The target is a cupin type-2 domain-containing protein from Verrucomicrobiota.

Target sequence: MKRNLDEIPWQERRSPKGRYHLFQKEISLALGGKKDVGRWGGGHPFDVTLVRIPPGAVNWPLHAHAAQWELYGVQEGNGRVRMGEERWEVVSGDWFLAKPQEAHQIENPGPGDLLLLVVSNHPEADVTFYPTSGKFFLKPERKIVRESPLSYYDGEE

Starting binder: GEEEEREKLQKQIQSLIEQNQELVEEQAKTDDSEKSQQLIRRASQNSEEAEDLVDEAERKGVELEILNEMLKPLFKMVNKMIKRLFKIRMQ

Here is the predicted structure of the unmutated complex.
Amino acid sequence: MKRNLDEIPWQERRSPKGRYHLFQKEISLALGGKKDVGRWGGGHPFDVTLVRIPPGAVNWPLHAHAAQWELYGVQEGNGRVRMGEERWEVVSGDWFLAKPQEAHQIENPGPGDLLLLVVSNHPEADVTFYPTSGKFFLKPERKIVRESPLSYYDGEE
Amino acid sequence: GEEEEREKLQKQIQSLIEQNQELVEEQAKTDDSEKSQQLIRRASQNSEEAEDLVDEAERKGVELEILNEMLKPLFKMVNKMIKRLFKIRMQ
């Protein structure tokens, strides 16, 4: 199977208040891949997306993965990247890596679109932490949760 | 003026740095995951507030070199706290 990028639709992602805004082409899915189904569910080992962030927008809330690695290649435009302990100005041709436990976020200061090629591995299971809200995203369940203070024997005896 | 505005912003960001220093010290004293998450939330909110102040300074044409350097310790402290949270959760 082969696909041209022109055949893959842009899917808009916009938060209710507009703080986070991007468009993405799900390249791996368009080629028959599966996300968040685990190795035994026939999931592919990595994901490839093309991401377009409009001027003034931020891609996602600040977050860190327990296990996932994300590779970013700037295809067009410029951006501001928070990555672990660093903040970078990035331009077309730059590549950077979000390692596990490194909080990251990407902003487009403008004036044009920021276009990114994003490649990530797909661990069998993962947890994403959102430091500003204190919540977790569980994979492959795709559930957003908070911890409850329970002791090991609560409800067992 | 511009210099007075920049000095005001520096004081605001310095206060956020000092708050996060205290939050890091408080986190180092606990192995409680929920308490660590609460401390990280406060530290992360401070880092985002500082980013907003720098973005506002940029829109006003204030010189940014010093202000951008002040963001680095805030980001460093937040990420150190996140790494500690993941370590706590592995225990």

Every structure and binding outcome here is predicted from a model of the interface, not measured.

## Candidate 1

What does Q37S/K72R do to the starting binder?

Prediction: The calculation favors it, and it becomes the working design. On binder helix 2, Gln37 lies against target Phe129 and Phe136 and hydrogen-bonds to Glu147; the smaller Ser37 keeps the Phe129 contact. On helix 3, Arg72 only grazes target Glu85, as lysine does. These contacts do not explain the gain.

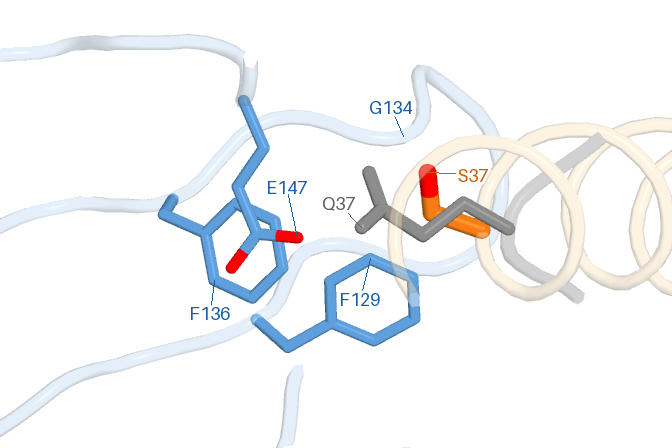
Q37S near target Phe129, Phe136 and Glu147, with the old side chain gray, the new one orange and target residues blue. Each close-up shows one of several predicted models, with close polar atoms joined by dashes; only those that persist from model to model count as bonds in the text.

## Candidate 2

How does E34M/S37V/I82K fare?

Prediction: It is strongly disfavored, and the model finds no reliable placement for it. In the working design, Glu34 touches target Glu147 and Pro149, Ser37 touches Phe129, and Ile82 on helix 3 rests on Phe129 and Pro131. Putting charged lysine on that nonpolar surface may be costly, though its effect is not isolated.

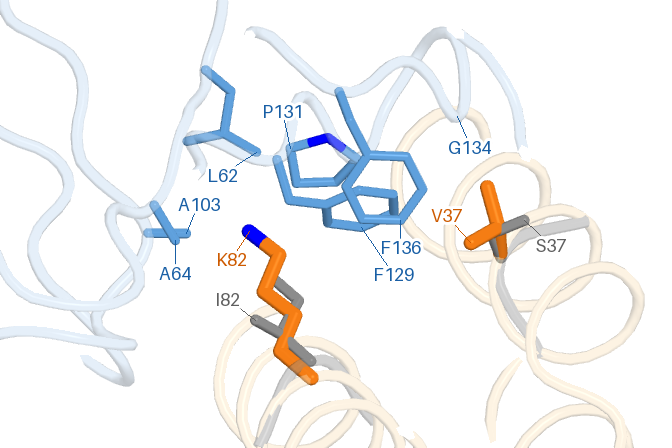
I82K and S37V overlaid on the earlier pose, near target Phe129, Pro131 and Phe136.

## Candidate 3

What if I40V/E48D shortens two side chains on helix 2?

Prediction: The pair is disfavored. Val40 keeps isoleucine's contact with target Phe129 but no longer reaches Pro131. Asp48 retains the hydrogen bond to target Thr132 and gains a salt bridge to Arg82, but stops packing against Thr132. The lost packing may outweigh the new charge pair.

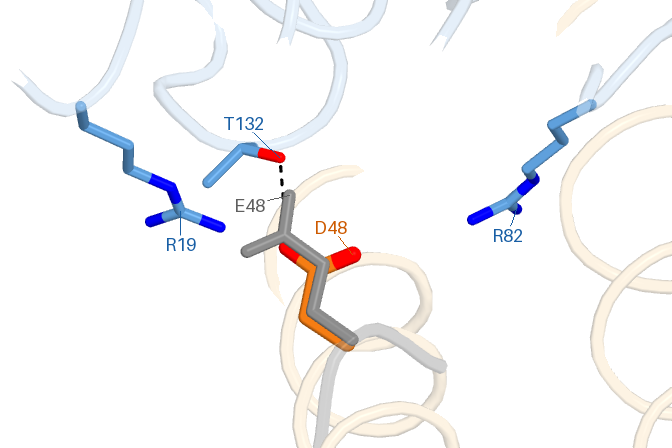
E48D with target Arg19, Arg82 and Thr132.

## Candidate 4

What follows from E34A/Q45R/N79Q?

Prediction: This set is favored and is carried forward. Ala34 sits against target Glu147 and Ser148 instead of Glu147 and Pro149. Arg45 turns a glancing contact with target Thr132 into a hydrogen bond to its backbone. On helix 3, Gln79 keeps asparagine's contact with target Gly84 and its hydrogen bonds to the Gln101 and Ala103 backbone, while also reaching Glu85. Longer reach at 45 and 79 plausibly helps, although binder Leu71 leaves target Arg87.

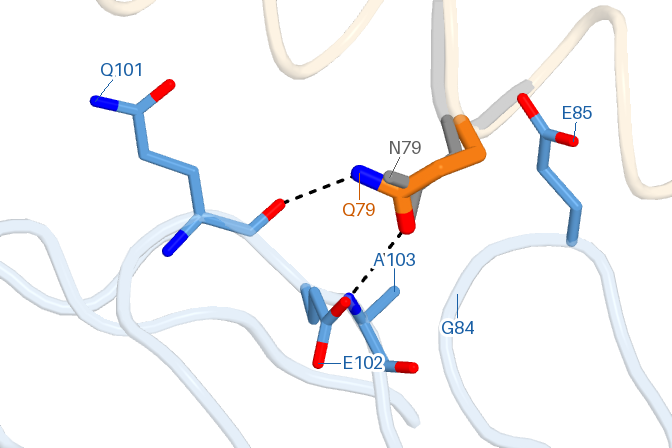
N79Q with target Gly84, Glu85, Gln101 and Ala103.

## Candidate 5

How does D32P/S47Y/F86Q compare?

Prediction: The calculation strongly disfavors it and cannot settle on a bound arrangement. The working design's Phe86 nestles among target Ala64, His65, Ala66, Gln101 and Phe129, where glutamine probably substitutes poorly for a ring. Tyrosine may also crowd the spot where binder Ser47 hydrogen-bonds to target Arg82, and proline constrains the loop at 32.

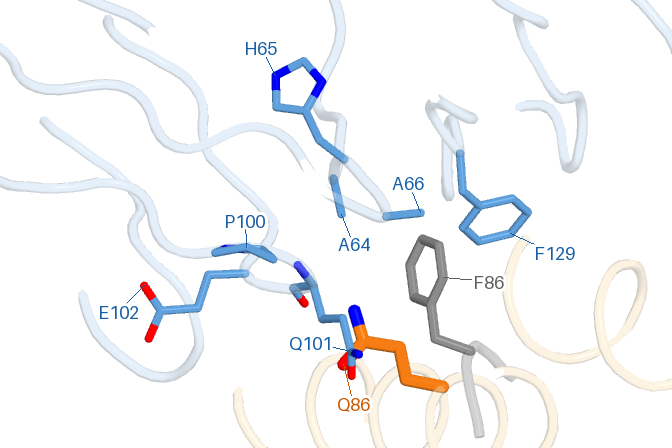
F86Q overlaid on the earlier pose, near target Ala64, His65, Ala66, Gln101 and Phe129.

## Candidate 6

What is the effect of D32V/A34G/E51Q?

Prediction: It is disfavored. Loop residue Val32 gains packing against target Pro149, but Gly34 hardly meets Glu147 and Ser148, and glycine tends to loosen helices. Gln51 exchanges a salt bridge to target Arg82 for a hydrogen bond and packing with Arg87, while binder Ser47 also loses Arg82. Any of these losses could contribute.

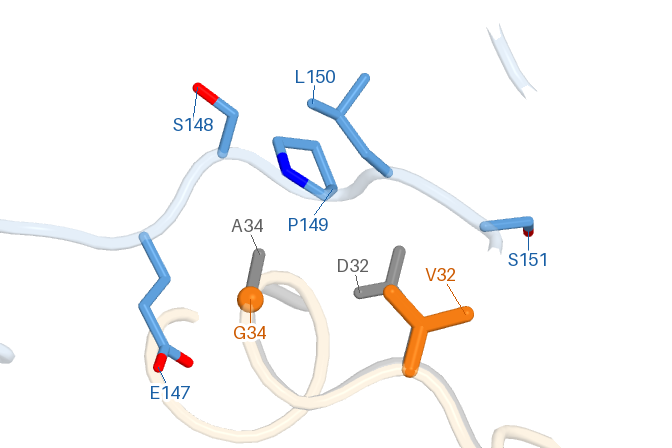
A34G and D32V with target Glu147, Ser148 and Pro149.

## Candidate 7

What happens with Q79N/K83L/R89H, all on helix 3?

Prediction: The trio is disfavored by a wide margin. Asn79 touches target Gly84 but loses Glu85 and the backbone hydrogen bonds. Asparagine makes those bonds in the starting binder, so length alone cannot explain this. His89 stays on target Phe136 but replaces the Glu147 salt bridge with a hydrogen bond. Closer contact between Leu83 and target Gln101 apparently fails to compensate.

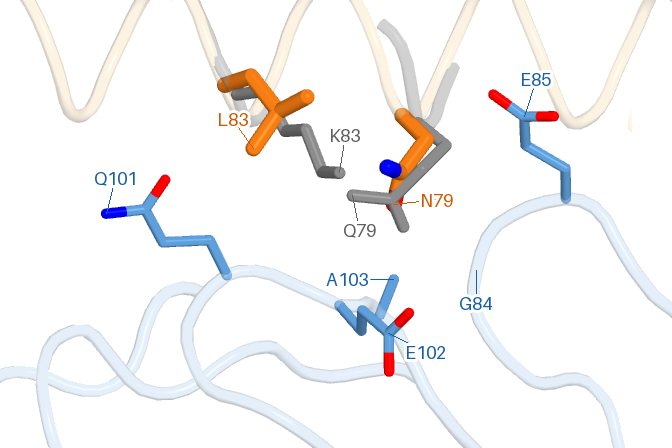
Q79N and K83L with target Gly84, Glu85, Gln101 and Ala103.

## Candidate 8

Where does A34Y/S37I/M90N stand?

Prediction: The calculation disfavors it. Tyr34 adds contact with target Pro149, and Ile37 adds Gly134 and Glu147, while Asn90 loses methionine's faint touch on Gln101. Meanwhile, binder Leu85 leaves target Phe136 and binder Phe86 leaves Ala64. Extra bulk on helix 2 may be unseating helix 3.

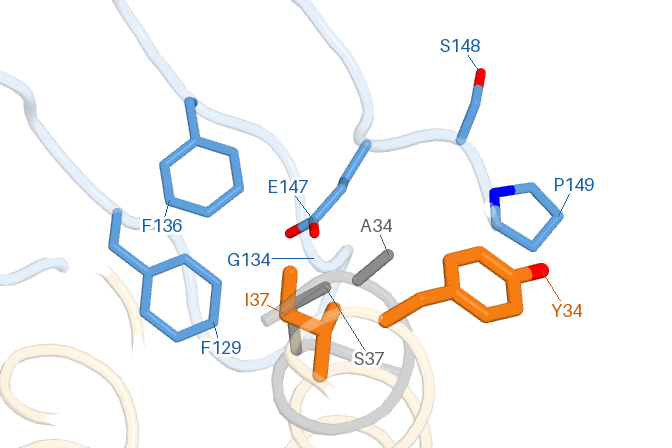
S37I and A34Y with target Phe129, Phe136, Glu147 and Pro149.

## Candidate 9

What comes of replacing four glutamates through E22K/E51S/E58K/E65K?

Prediction: The result is favored and becomes the working design. Ser51 gives up the salt bridge to target Arg82 and hydrogen-bonds to Arg87. Lys58 loses the salt bridge to target Arg80, and positions 22 and 65 have no lasting contact before or after. The contacts do not account for the gain; the shift toward positive overall charge might matter.

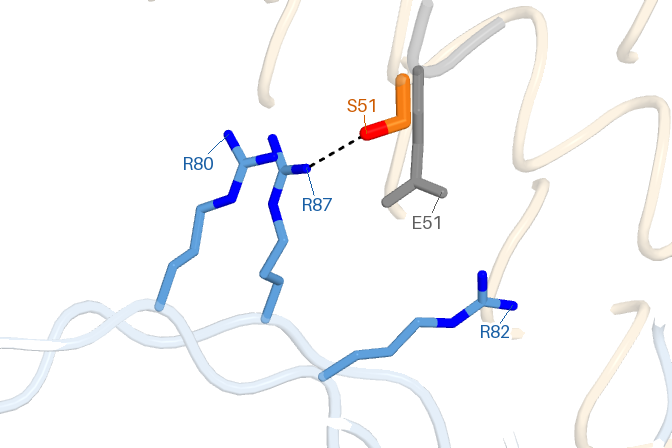
E51S with target Arg80, Arg82 and Arg87.

## Candidate 10

How does the interface respond to S44N/F75L/Q79R/L85E?

Prediction: This candidate is strongly disfavored. Arg79 forms salt bridges with target Glu85 and Glu102 but loses the backbone hydrogen bonds, and the binder's new Glu85 loses leucine's contact with target Phe129. Asn44 bonds to target Arg82 instead of Thr132, binder Arg45 and Ser47 lose their hydrogen bonds, and Leu75 keeps phenylalanine's neighbors. The new charge pairs seem a poor trade.

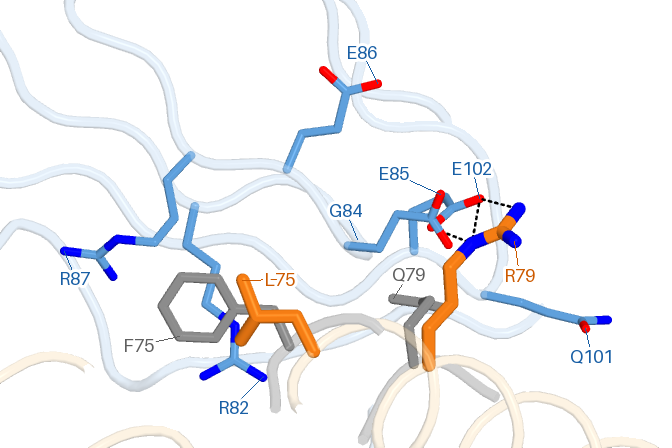
Q79R and F75L with target Arg82, Glu85, Arg87 and Glu102.

## Candidate 11

What does A34E/N68D/R72K/F75Y bring?

Prediction: It is disfavored by the calculation. Asp68 loses asparagine's hydrogen bond to target Arg87, binder Ser51 loses its own, and binder Phe86 leaves target Phe129. These losses may outweigh a backbone hydrogen bond between Glu34 and target Glu147. Lys72 and Tyr75 keep their predecessors' partners.

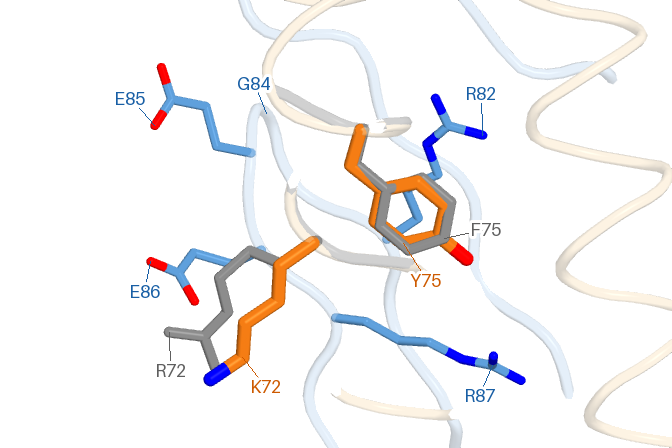
F75Y and R72K with target Arg82, Glu85 and Arg87.

## Candidate 12

How does S33P/D55G/Q79R/I82R turn out?

Prediction: It is heavily disfavored, with no dependable model of the complex. The substitutions remove side chains that bond to target Glu147 (Ser33), Arg80 (Asp55) and the Gln101 and Ala103 backbone (Gln79). A charge again replaces binder Ile82, a plausible cause among several.

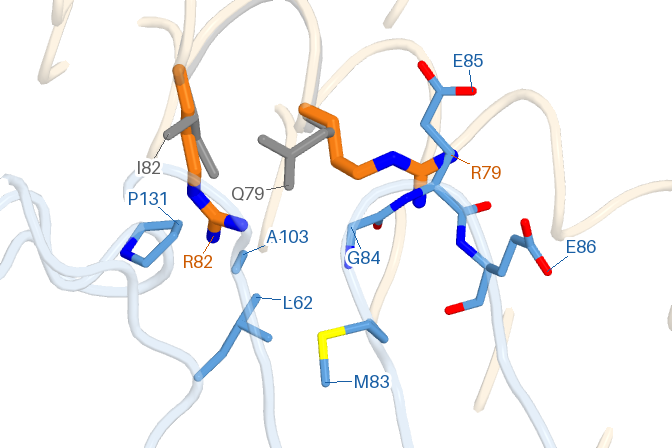
Q79R and I82R overlaid on the earlier pose, near target Gly84, Glu85, Ala103 and Pro131.

## Candidate 13

What changes with S33N/F75W?

Prediction: The calculation strongly disfavors the pair. Asn33 loses the hydrogen bond to target Glu147. Trp75 reaches target Leu62 but leaves Arg87, and binder Ser44 and Ser47 lose their bonds to target Thr132 and Arg82. The larger ring may shift the binder, at a cost that new salt bridges from its Asp55 and Arg72 do not repay.

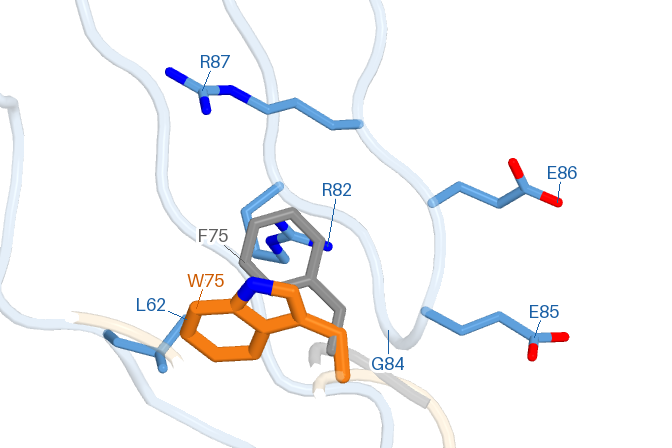
F75W with target Leu62, Arg82, Glu85 and Arg87.

## Candidate 14

What is the outcome of F75Y/I82Q?

Prediction: It is strongly disfavored, and its position on the target is uncertain. Tyr75 still lies against target Arg82, Glu85 and Arg87 in candidate 11, so suspicion falls on Gln82. Even an uncharged polar group may be ill suited to target Phe129 and Pro131.

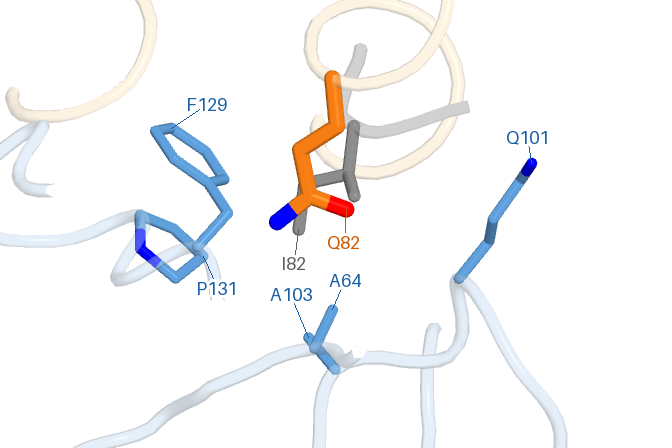
I82Q with target Ala103, Phe129 and Pro131.

## Candidate 15

How does S33N/A34S/D55E/F75R perform?

Prediction: The set is disfavored by a large margin. Arg75 loses contact with target Arg82 and brings positive charge beside Arg87, probably causing repulsion. Glu55 loses the salt bridge to target Arg80, Asn33 the hydrogen bond to Glu147, and Ser34 the contact with Ser148. Binder Ser44, Arg45 and Ser47 also lose hydrogen bonds, despite new salt bridges elsewhere.

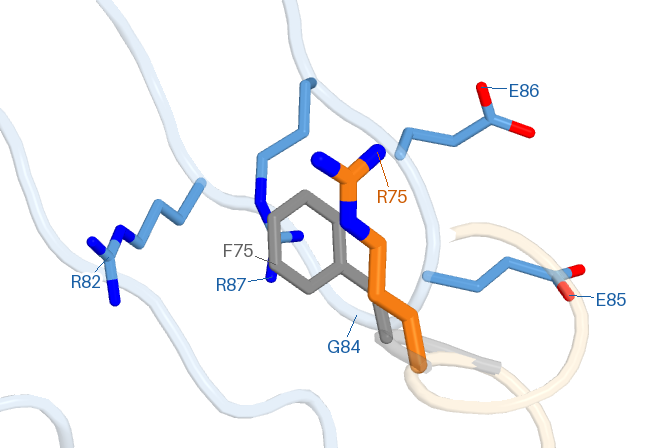
F75R with target Arg82, Glu85 and Arg87.

## What the target wants

The best design is candidate 9, which also carries the substitutions of candidates 1 and 4. The calculation strongly favors it over the start and predicts its interface with confidence.

Final binder: GEEEEREKLQKQIQSLIEQNQKLVEEQAKTDDSAKSSQLIRRASRNSEEASDLVDEAKRKGVELKILNEMLRPLFKMVQKMIKRLFKIRMQ

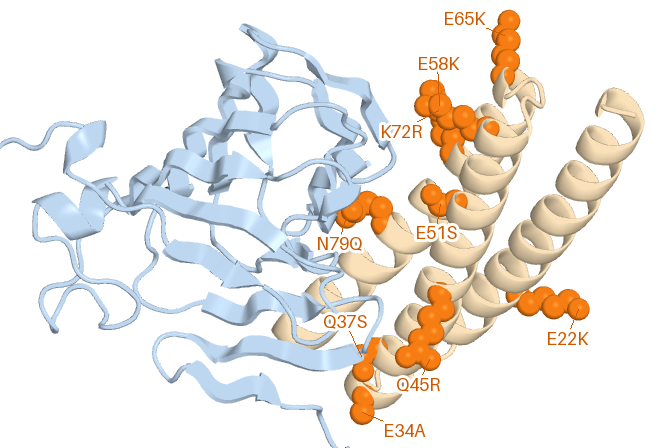
The final complex, with the target pale blue, the binder pale orange and side chains that differ from the start as orange spheres.

Because substitutions come in groups, each position's role is an inference. The predictions favor a nonpolar center, with binder Ile40 and Ile82 on target Phe129 and Pro131, Leu85 on Phe129 and Phe136, and Phe86 beside Ala64, His65 and Ala66. They also favor binder Phe75 against target Arg82, Glu85 and Arg87, and small side chains at 34 and 37.

Around that center, they favor well-placed polar groups. Binder Gln79 and Arg45 bond to the target backbone, and Ser33, Ser44 and Ser47 bond to target Glu147, Thr132 and Arg82, respectively. Binder Asp55 pairs with target Arg80, and Arg89 with Glu147.

The predictions disfavor candidates that put polar residues at 82, 85 or 86, replace Phe75, or add bulk at both 34 and 37. They also disfavor gaining salt bridges at the expense of existing packing and hydrogen bonds.